# Minibinder design review: an Immunity protein 40 domain

A phenylalanine flanked by acidic side chains marks the β-strand site on this target, an Immunity protein 40 domain-containing protein from Burkholderiales. All structures and mutation effects were inferred from computational predictions, not measured.

Target sequence: MSISKVLELYARSGRSLIDNGLNEAALPIAVAETALELFAQQRWRVLGGDVYHLTEDGRFESTYEDWFYEGDDVDASITVARDFIRSLNGRTGYVVFVVAEK

Starting binder, 91 residues: NSPTPKELLEQFQESLKAVLEVADELGGEVSPEEIVEAGKEVIVKYFEAMLEAGVPKKEIKQLFRRILKQHLDEYRDIIRELKEAVDELAQ

Binder helix 3 initially lay across the strands, with Arg65, Leu68 and Lys69 against target Phe68. From helix 4, Arg76, Arg80 and Lys83 reached target Glu70. Each step mutated the best design so far, called the parent.

## Helices 3 and 4 over the strands

Step 1 combined Q13R and Q62M, and the predicted binding outcome against the parent was a wash. Binder position 13 made no steady contact either way. Met62 gave up glutamine's hydrogen bonds to target Asp50 and Tyr52 and lay against target Tyr64 and Asp66, perhaps an even trade. Neither mutation was kept.

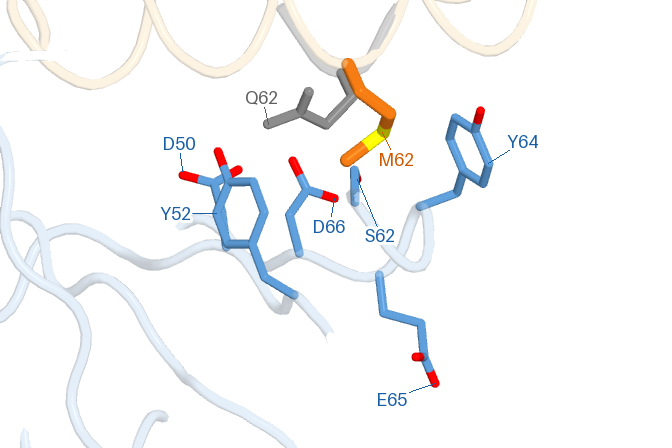
Q62M near target Asp50, Tyr52, Tyr64 and Asp66, with the old side chain gray, the new one orange and target residues blue. Each close-up shows one of several predicted models, with close polar atoms joined by dashes; the discussion ignores those that don't recur across predictions.

In step 2, K69R, R76K, K83F and L89V rendered the binder far less potent in prediction and were dropped. Binder Lys69 had formed salt bridges with target Asp50 and Asp66, and Lys83 with target Glu70. The variant could not be placed reliably, and no single mutation could be blamed.

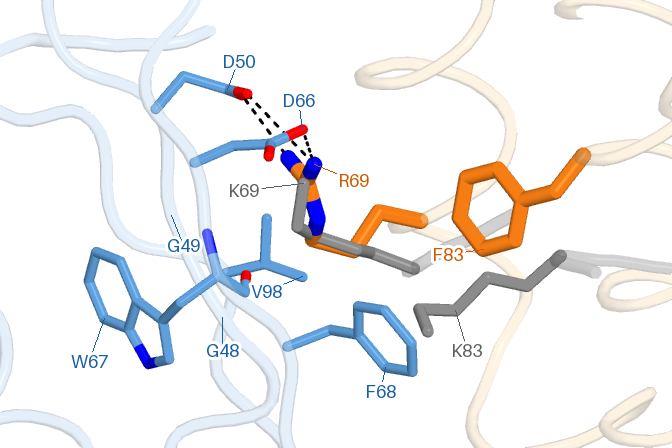
K69R and K83F with target Asp50, Asp66 and Phe68.

Step 3, K83N alone, was expected to weaken the complex greatly and was rejected. The lysine had lain on target Phe68 while pairing with target Glu70. No dependable pose emerged, but short, neutral asparagine probably could do neither job.

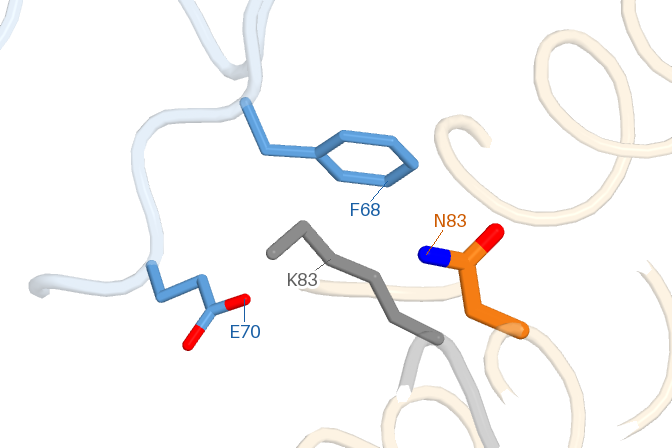
K83N with target Phe68 and Glu70.

The L68R mutant of step 4 honestly looked like a large setback for predicted binding and was discarded. Binder Leu68 had rested on target Phe68. A long, charged replacement may have fitted poorly there, though the variant's placement was uncertain.

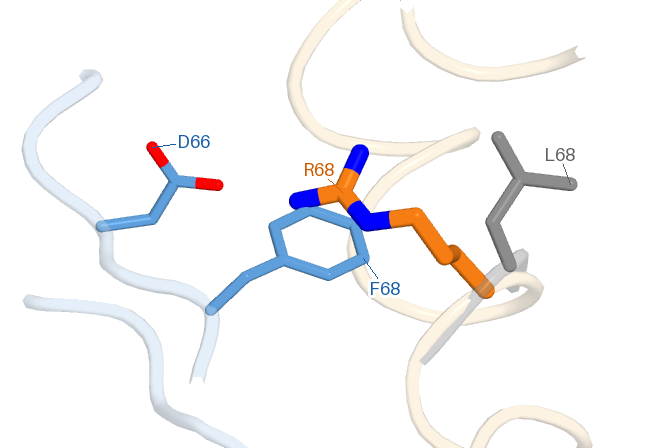
L68R, laid onto the earlier pose, with target Asp66 and Phe68.

After Q62Y, R65Y, K69F and L72N in step 5, the binder was predicted to hold on far more loosely than the parent, which stayed. The mutations removed the positive charges facing target Asp50 and Asp66, along with the leucine against target Leu47. Any of these losses might explain why no convincing pose remained.

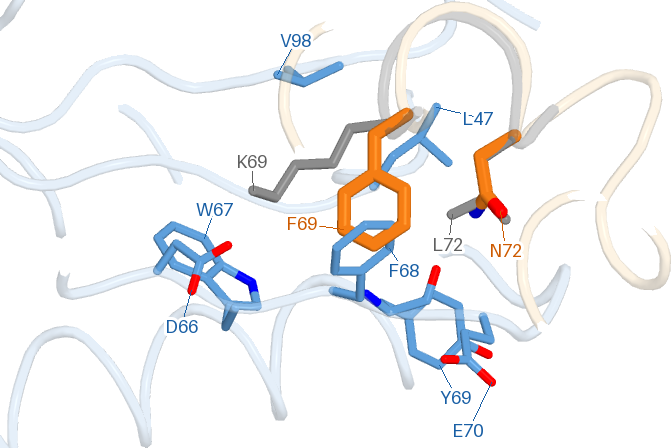
K69F and L72N, laid onto the earlier pose, with target Leu47, Asp66 and Phe68.

As I read it, K69L alone in step 6 was a loss for predicted binding, and it was not kept. Leucine preserved packing on target Gly48, Phe68 and Val98 but could not pair with target Asp50 and Asp66. Binder Leu68 and Leu72 also lost their packing. This spot apparently needed lysine's charged tip as well as its hydrocarbon stem.

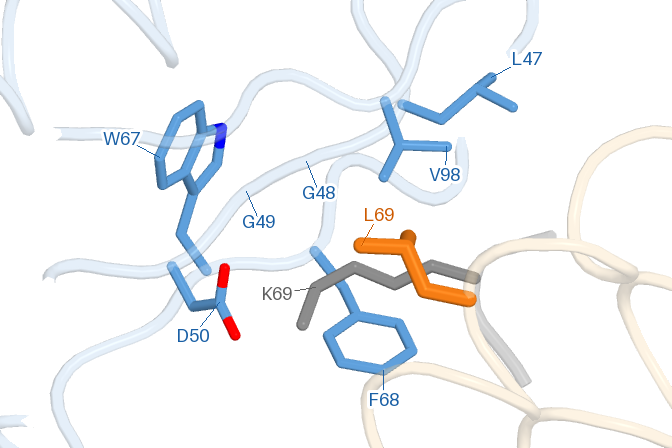
K69L among target Leu47, Gly48, Asp50, Phe68 and Val98.

## The target's Gly21–Glu24 loop and a binder loop

Step 7 brought Q13R, R66N, Q70K and K83R, and the computed binding outcome was a gain, making this the parent. Binder Lys70 took over the salt bridge to target Glu24 from Arg66, while Asn66 hydrogen-bonded to target Glu24 and Asp50. Helix 1 joined in: Arg13 bonded to the backbone of target Gly21, Leu9 touched that glycine, and Lys6 reached target Asp19. Binder Arg83 kept lysine's contacts, though Leu68 left target Phe68. The wider interface plausibly helped, but the credit belonged to the whole set.

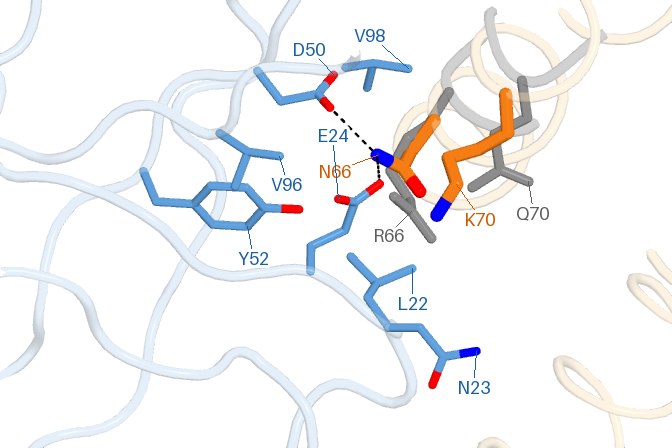
R66N and Q70K with target Leu22, Glu24, Asp50 and Val98.

G28D, in step 8, made the binder more potent in prediction and was carried forward. Neither residue at this binder loop position steadily touched the target, so the contacts did not explain the gain.

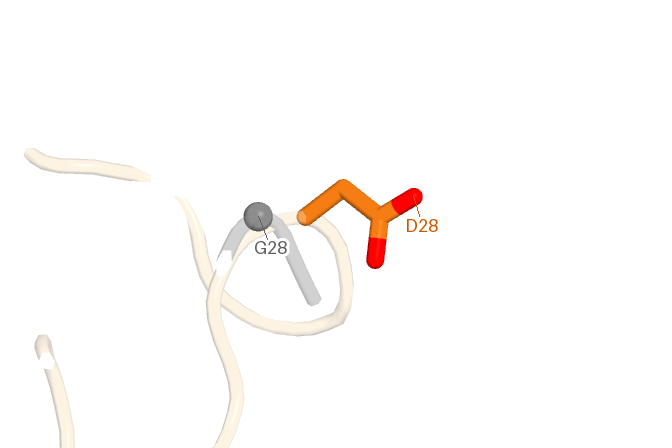
G28D, with no target residue near enough to draw.

Step 9 introduced L63E, which was expected to weaken the complex severely and was dropped. Binder Leu63 had packed against target Leu22, whereas glutamate made no lasting contact. Binder Asn66 also left that leucine, and Leu9 and Arg13 released target Gly21. The hydrophobic pairing seemed to steady this whole edge.

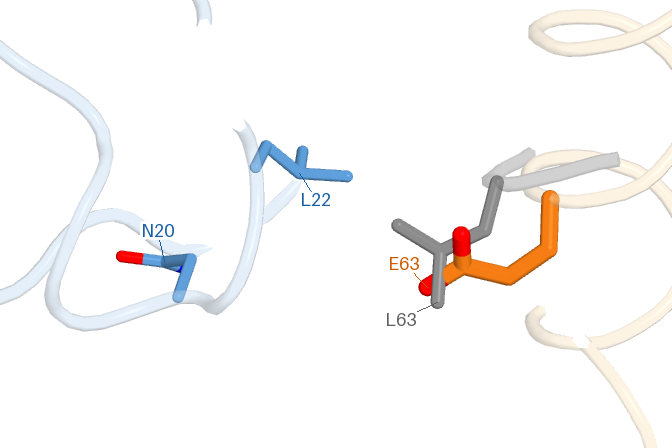
L63E beside target Asn20 and Leu22.

The K70L and R83K mutant of step 10 frankly looked far worse in the model and was rejected. Binder Lys70 had held target Glu24 and the backbone of target Asn23, but Leu70 met only target Val98. Binder Asn66 also lost its hold on that glutamate. Since Lys83 kept arginine's contacts, position 70 was the likelier cause.

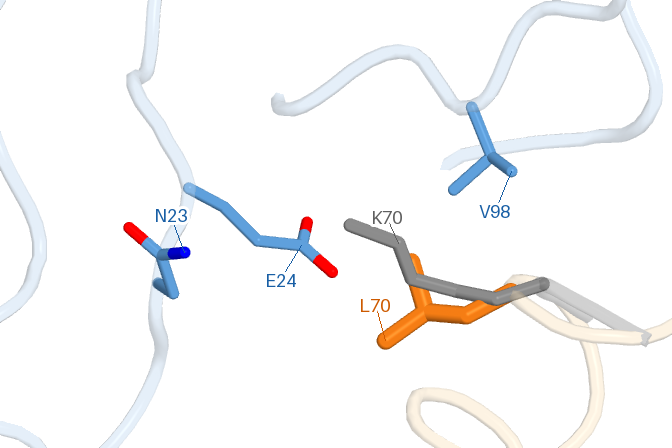
K70L with target Asn23, Glu24 and Val98.

## The central strands and the Tyr64 edge

After R65N, N66R, R76K and R80S in step 11, the modelled grip was far looser than the parent's, and the set was discarded. Binder Arg65 had paired with target Asp66, and Arg80 with target Glu70. Short, neutral replacements could not supply those salt bridges, a plausible cause with no trustworthy pose to check it against.

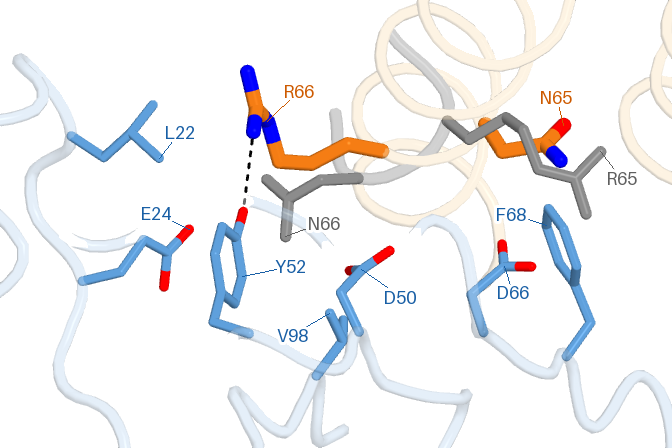
N66R and R65N with target Glu24, Asp50, Asp66 and Phe68.

To my eye, L72F with D73G in step 12 was a heavy loss for predicted binding, and neither was kept. Binder Phe72 left target Leu47 and lay along target Phe68, Tyr69 and Glu70. Gly73 surrendered the salt bridge to target Arg45 and may also have loosened helix 3. Their effects were not separated.

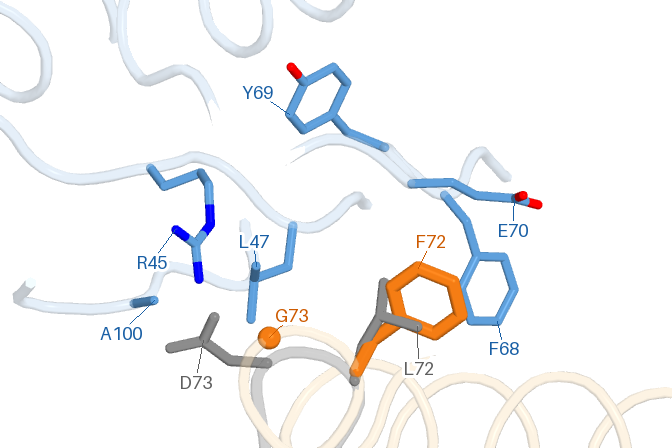
L72F and D73G with target Arg45, Leu47, Phe68 and Glu70.

For K58N in step 13, the computed binding outcome was a wash, so the parent stood. Asparagine leaned on target Tyr64 as lysine had, suggesting that this contact needed no charge. Binder Gln62 moved onto the same tyrosine and lost its hydrogen bonds at no evident net cost.

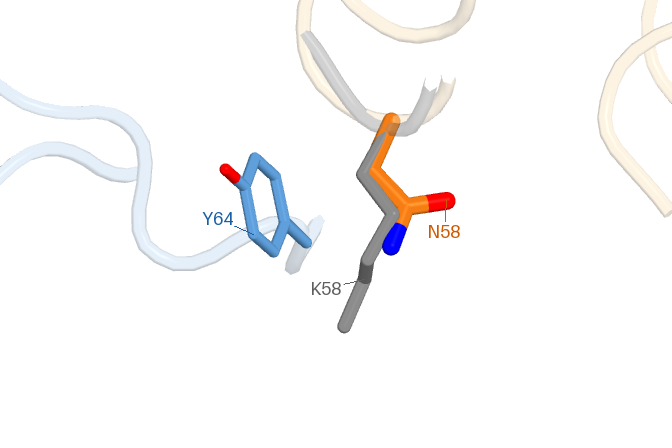
K58N beside target Tyr64.

In step 14, Q62M and E84D rendered the binder more potent in prediction, and both entered the parent. Met62 exchanged hydrogen bonds to target Asp50 and Tyr52 for packing on target Ser62, Tyr64 and Asp66, while binder Asp84 made no steady contact. Flexible methionine suits an aromatic neighbour, but it had brought no gain alongside Q13R in step 1, so E84D or the changed parent may have mattered.

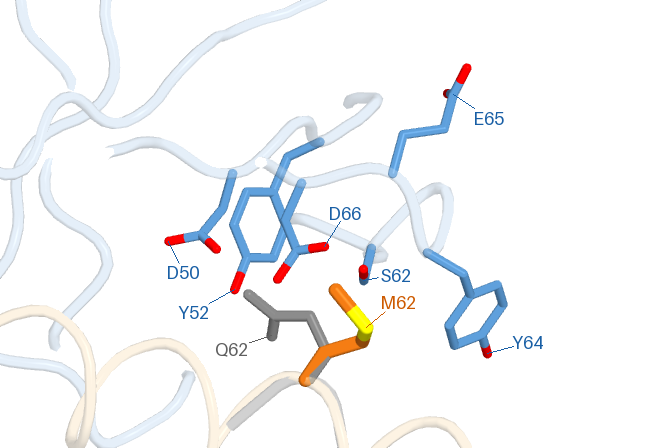
Q62M with target Ser62, Tyr64 and Asp66.

## Around target Asp66, Glu70 and Arg45

L72Y, in step 15, was expected to weaken the complex and was not adopted. Tyrosine gained a hydrogen bond to the backbone of target Glu70 but left target Leu47, as phenylalanine had. Binder Arg76 and Arg80 also stopped packing on that glutamate. Leucine appeared to fit this space better than an aromatic ring.

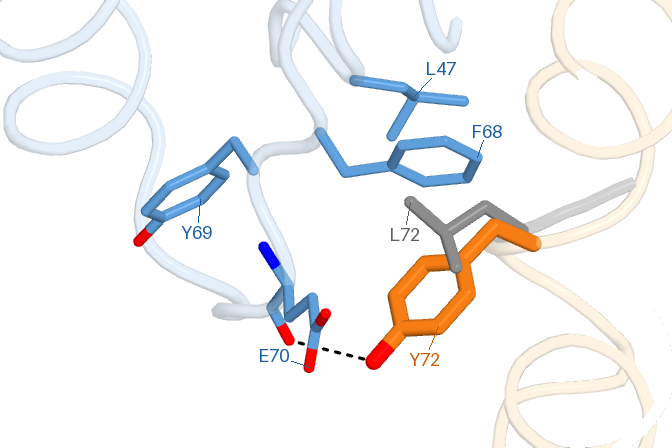
L72Y with target Leu47 and Glu70.

Step 16's R65Y mutant honestly looked like a major setback for modelled binding and was dropped. Tyrosine still touched target Asp66 and Phe68, but the salt bridge to the aspartate was gone. Packing apparently could not substitute for charge here.

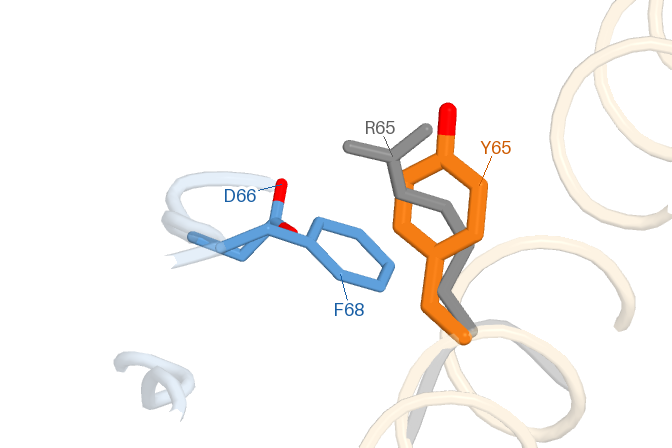
R65Y with target Asp66 and Phe68.

After R65K, N66R, R76K and R80S in step 17, the binder was predicted to hold far more loosely, and the parent remained. Binder Lys65 kept arginine's contacts, Arg66 paired with target Glu24 and Asp50, and Lys76 with target Asp72. However, Ser80 only grazed target Glu70, and helix 1 lost contacts with target Asp19 and Gly21. Those losses may have outweighed the new salt bridges.

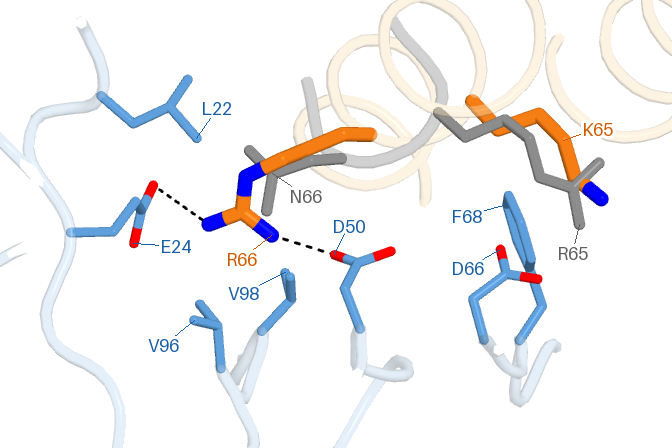
N66R and R65K with target Glu24, Asp50, Asp66 and Phe68.

As I saw it, E21A with D73N in step 18 was a non-event for predicted binding, and neither was retained. Binder position 21 had no steady target contact. Asn73 replaced the salt bridge to target Arg45 with a hydrogen bond, suggesting that a neutral polar partner sufficed.

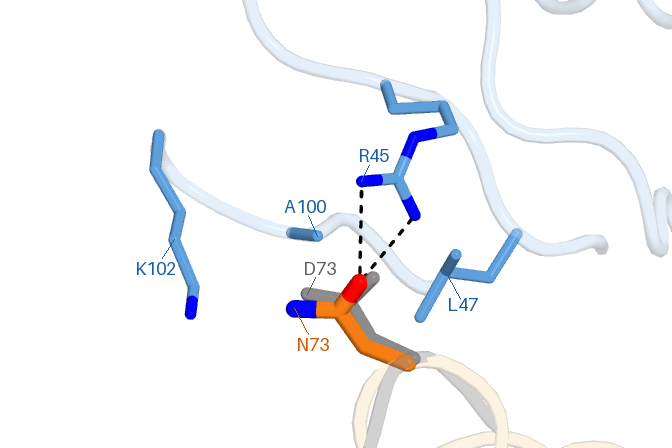
D73N with target Arg45, Leu47 and Ala100.

For K58E, D73P, R80E and R83F in step 19, the predicted binding outcome was a large loss, and the set was rejected. No reliable pose was found. Proline could have distorted helix 3, while binder positions 80 and 83 lost their positive charges and Glu80 may have repelled target Glu70.

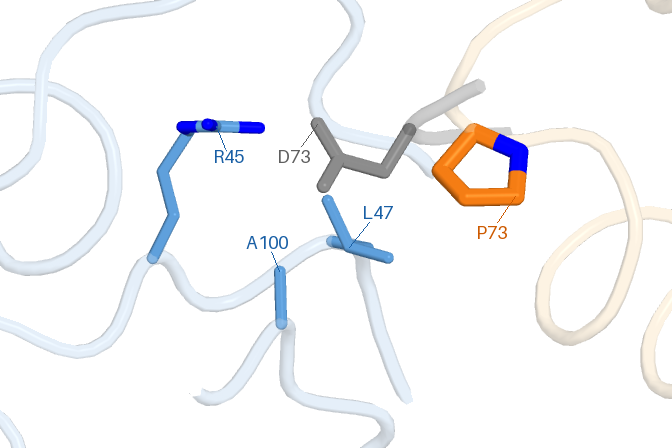
D73P, laid onto the earlier pose, with target Arg45, Leu47 and Ala100.

## The whole interface

The best design came from step 14 and carried Q13R, G28D, Q62M, R66N, Q70K, K83R and E84D. Its predicted binding was far better than the starting design's, and its interface was modelled with confidence.

Final binder: NSPTPKELLEQFRESLKAVLEVADELGDEVSPEEIVEAGKEVIVKYFEAMLEAGVPKKEIKMLFRNILKKHLDEYRDIIRELRDAVDELAQ

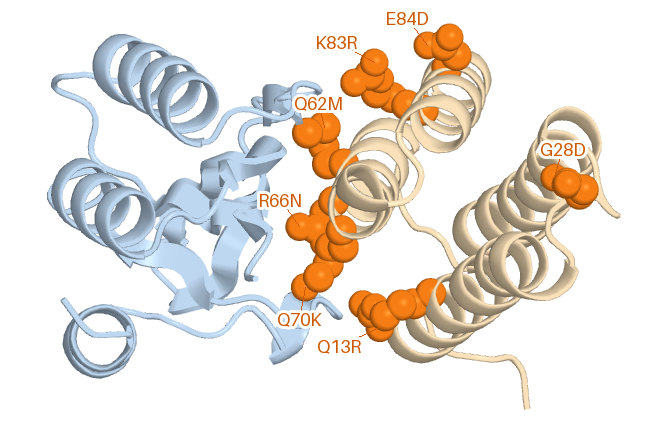
The final complex, with the target pale blue, the binder pale orange and side chains that differ from the start as orange spheres.

The predictions favored long, positive side chains that lay against target Phe68 while reaching nearby acids: binder Arg65 to target Asp66, Lys69 to target Asp50 and Asp66, and Arg83 to target Glu70. Binder Arg76 and Arg80 also met that glutamate, though neither was tested alone. Leucine was favored at binder positions 63 and 72, against target Leu22 and Leu47. Combined mutations supported binder Asn66 and Lys70 at target Glu24, helix 1 against target Gly21, and Met62 beside target Tyr64. Binder positions 58 and 73 tolerated asparagine.

The predictions disfavored removing the positive charge at binder positions 65, 69 or 83, placing glutamate at 63 or arginine at 68, and putting an aromatic ring at 72. Glycine and proline at 73 also looked worth avoiding, though both appeared only alongside other mutations.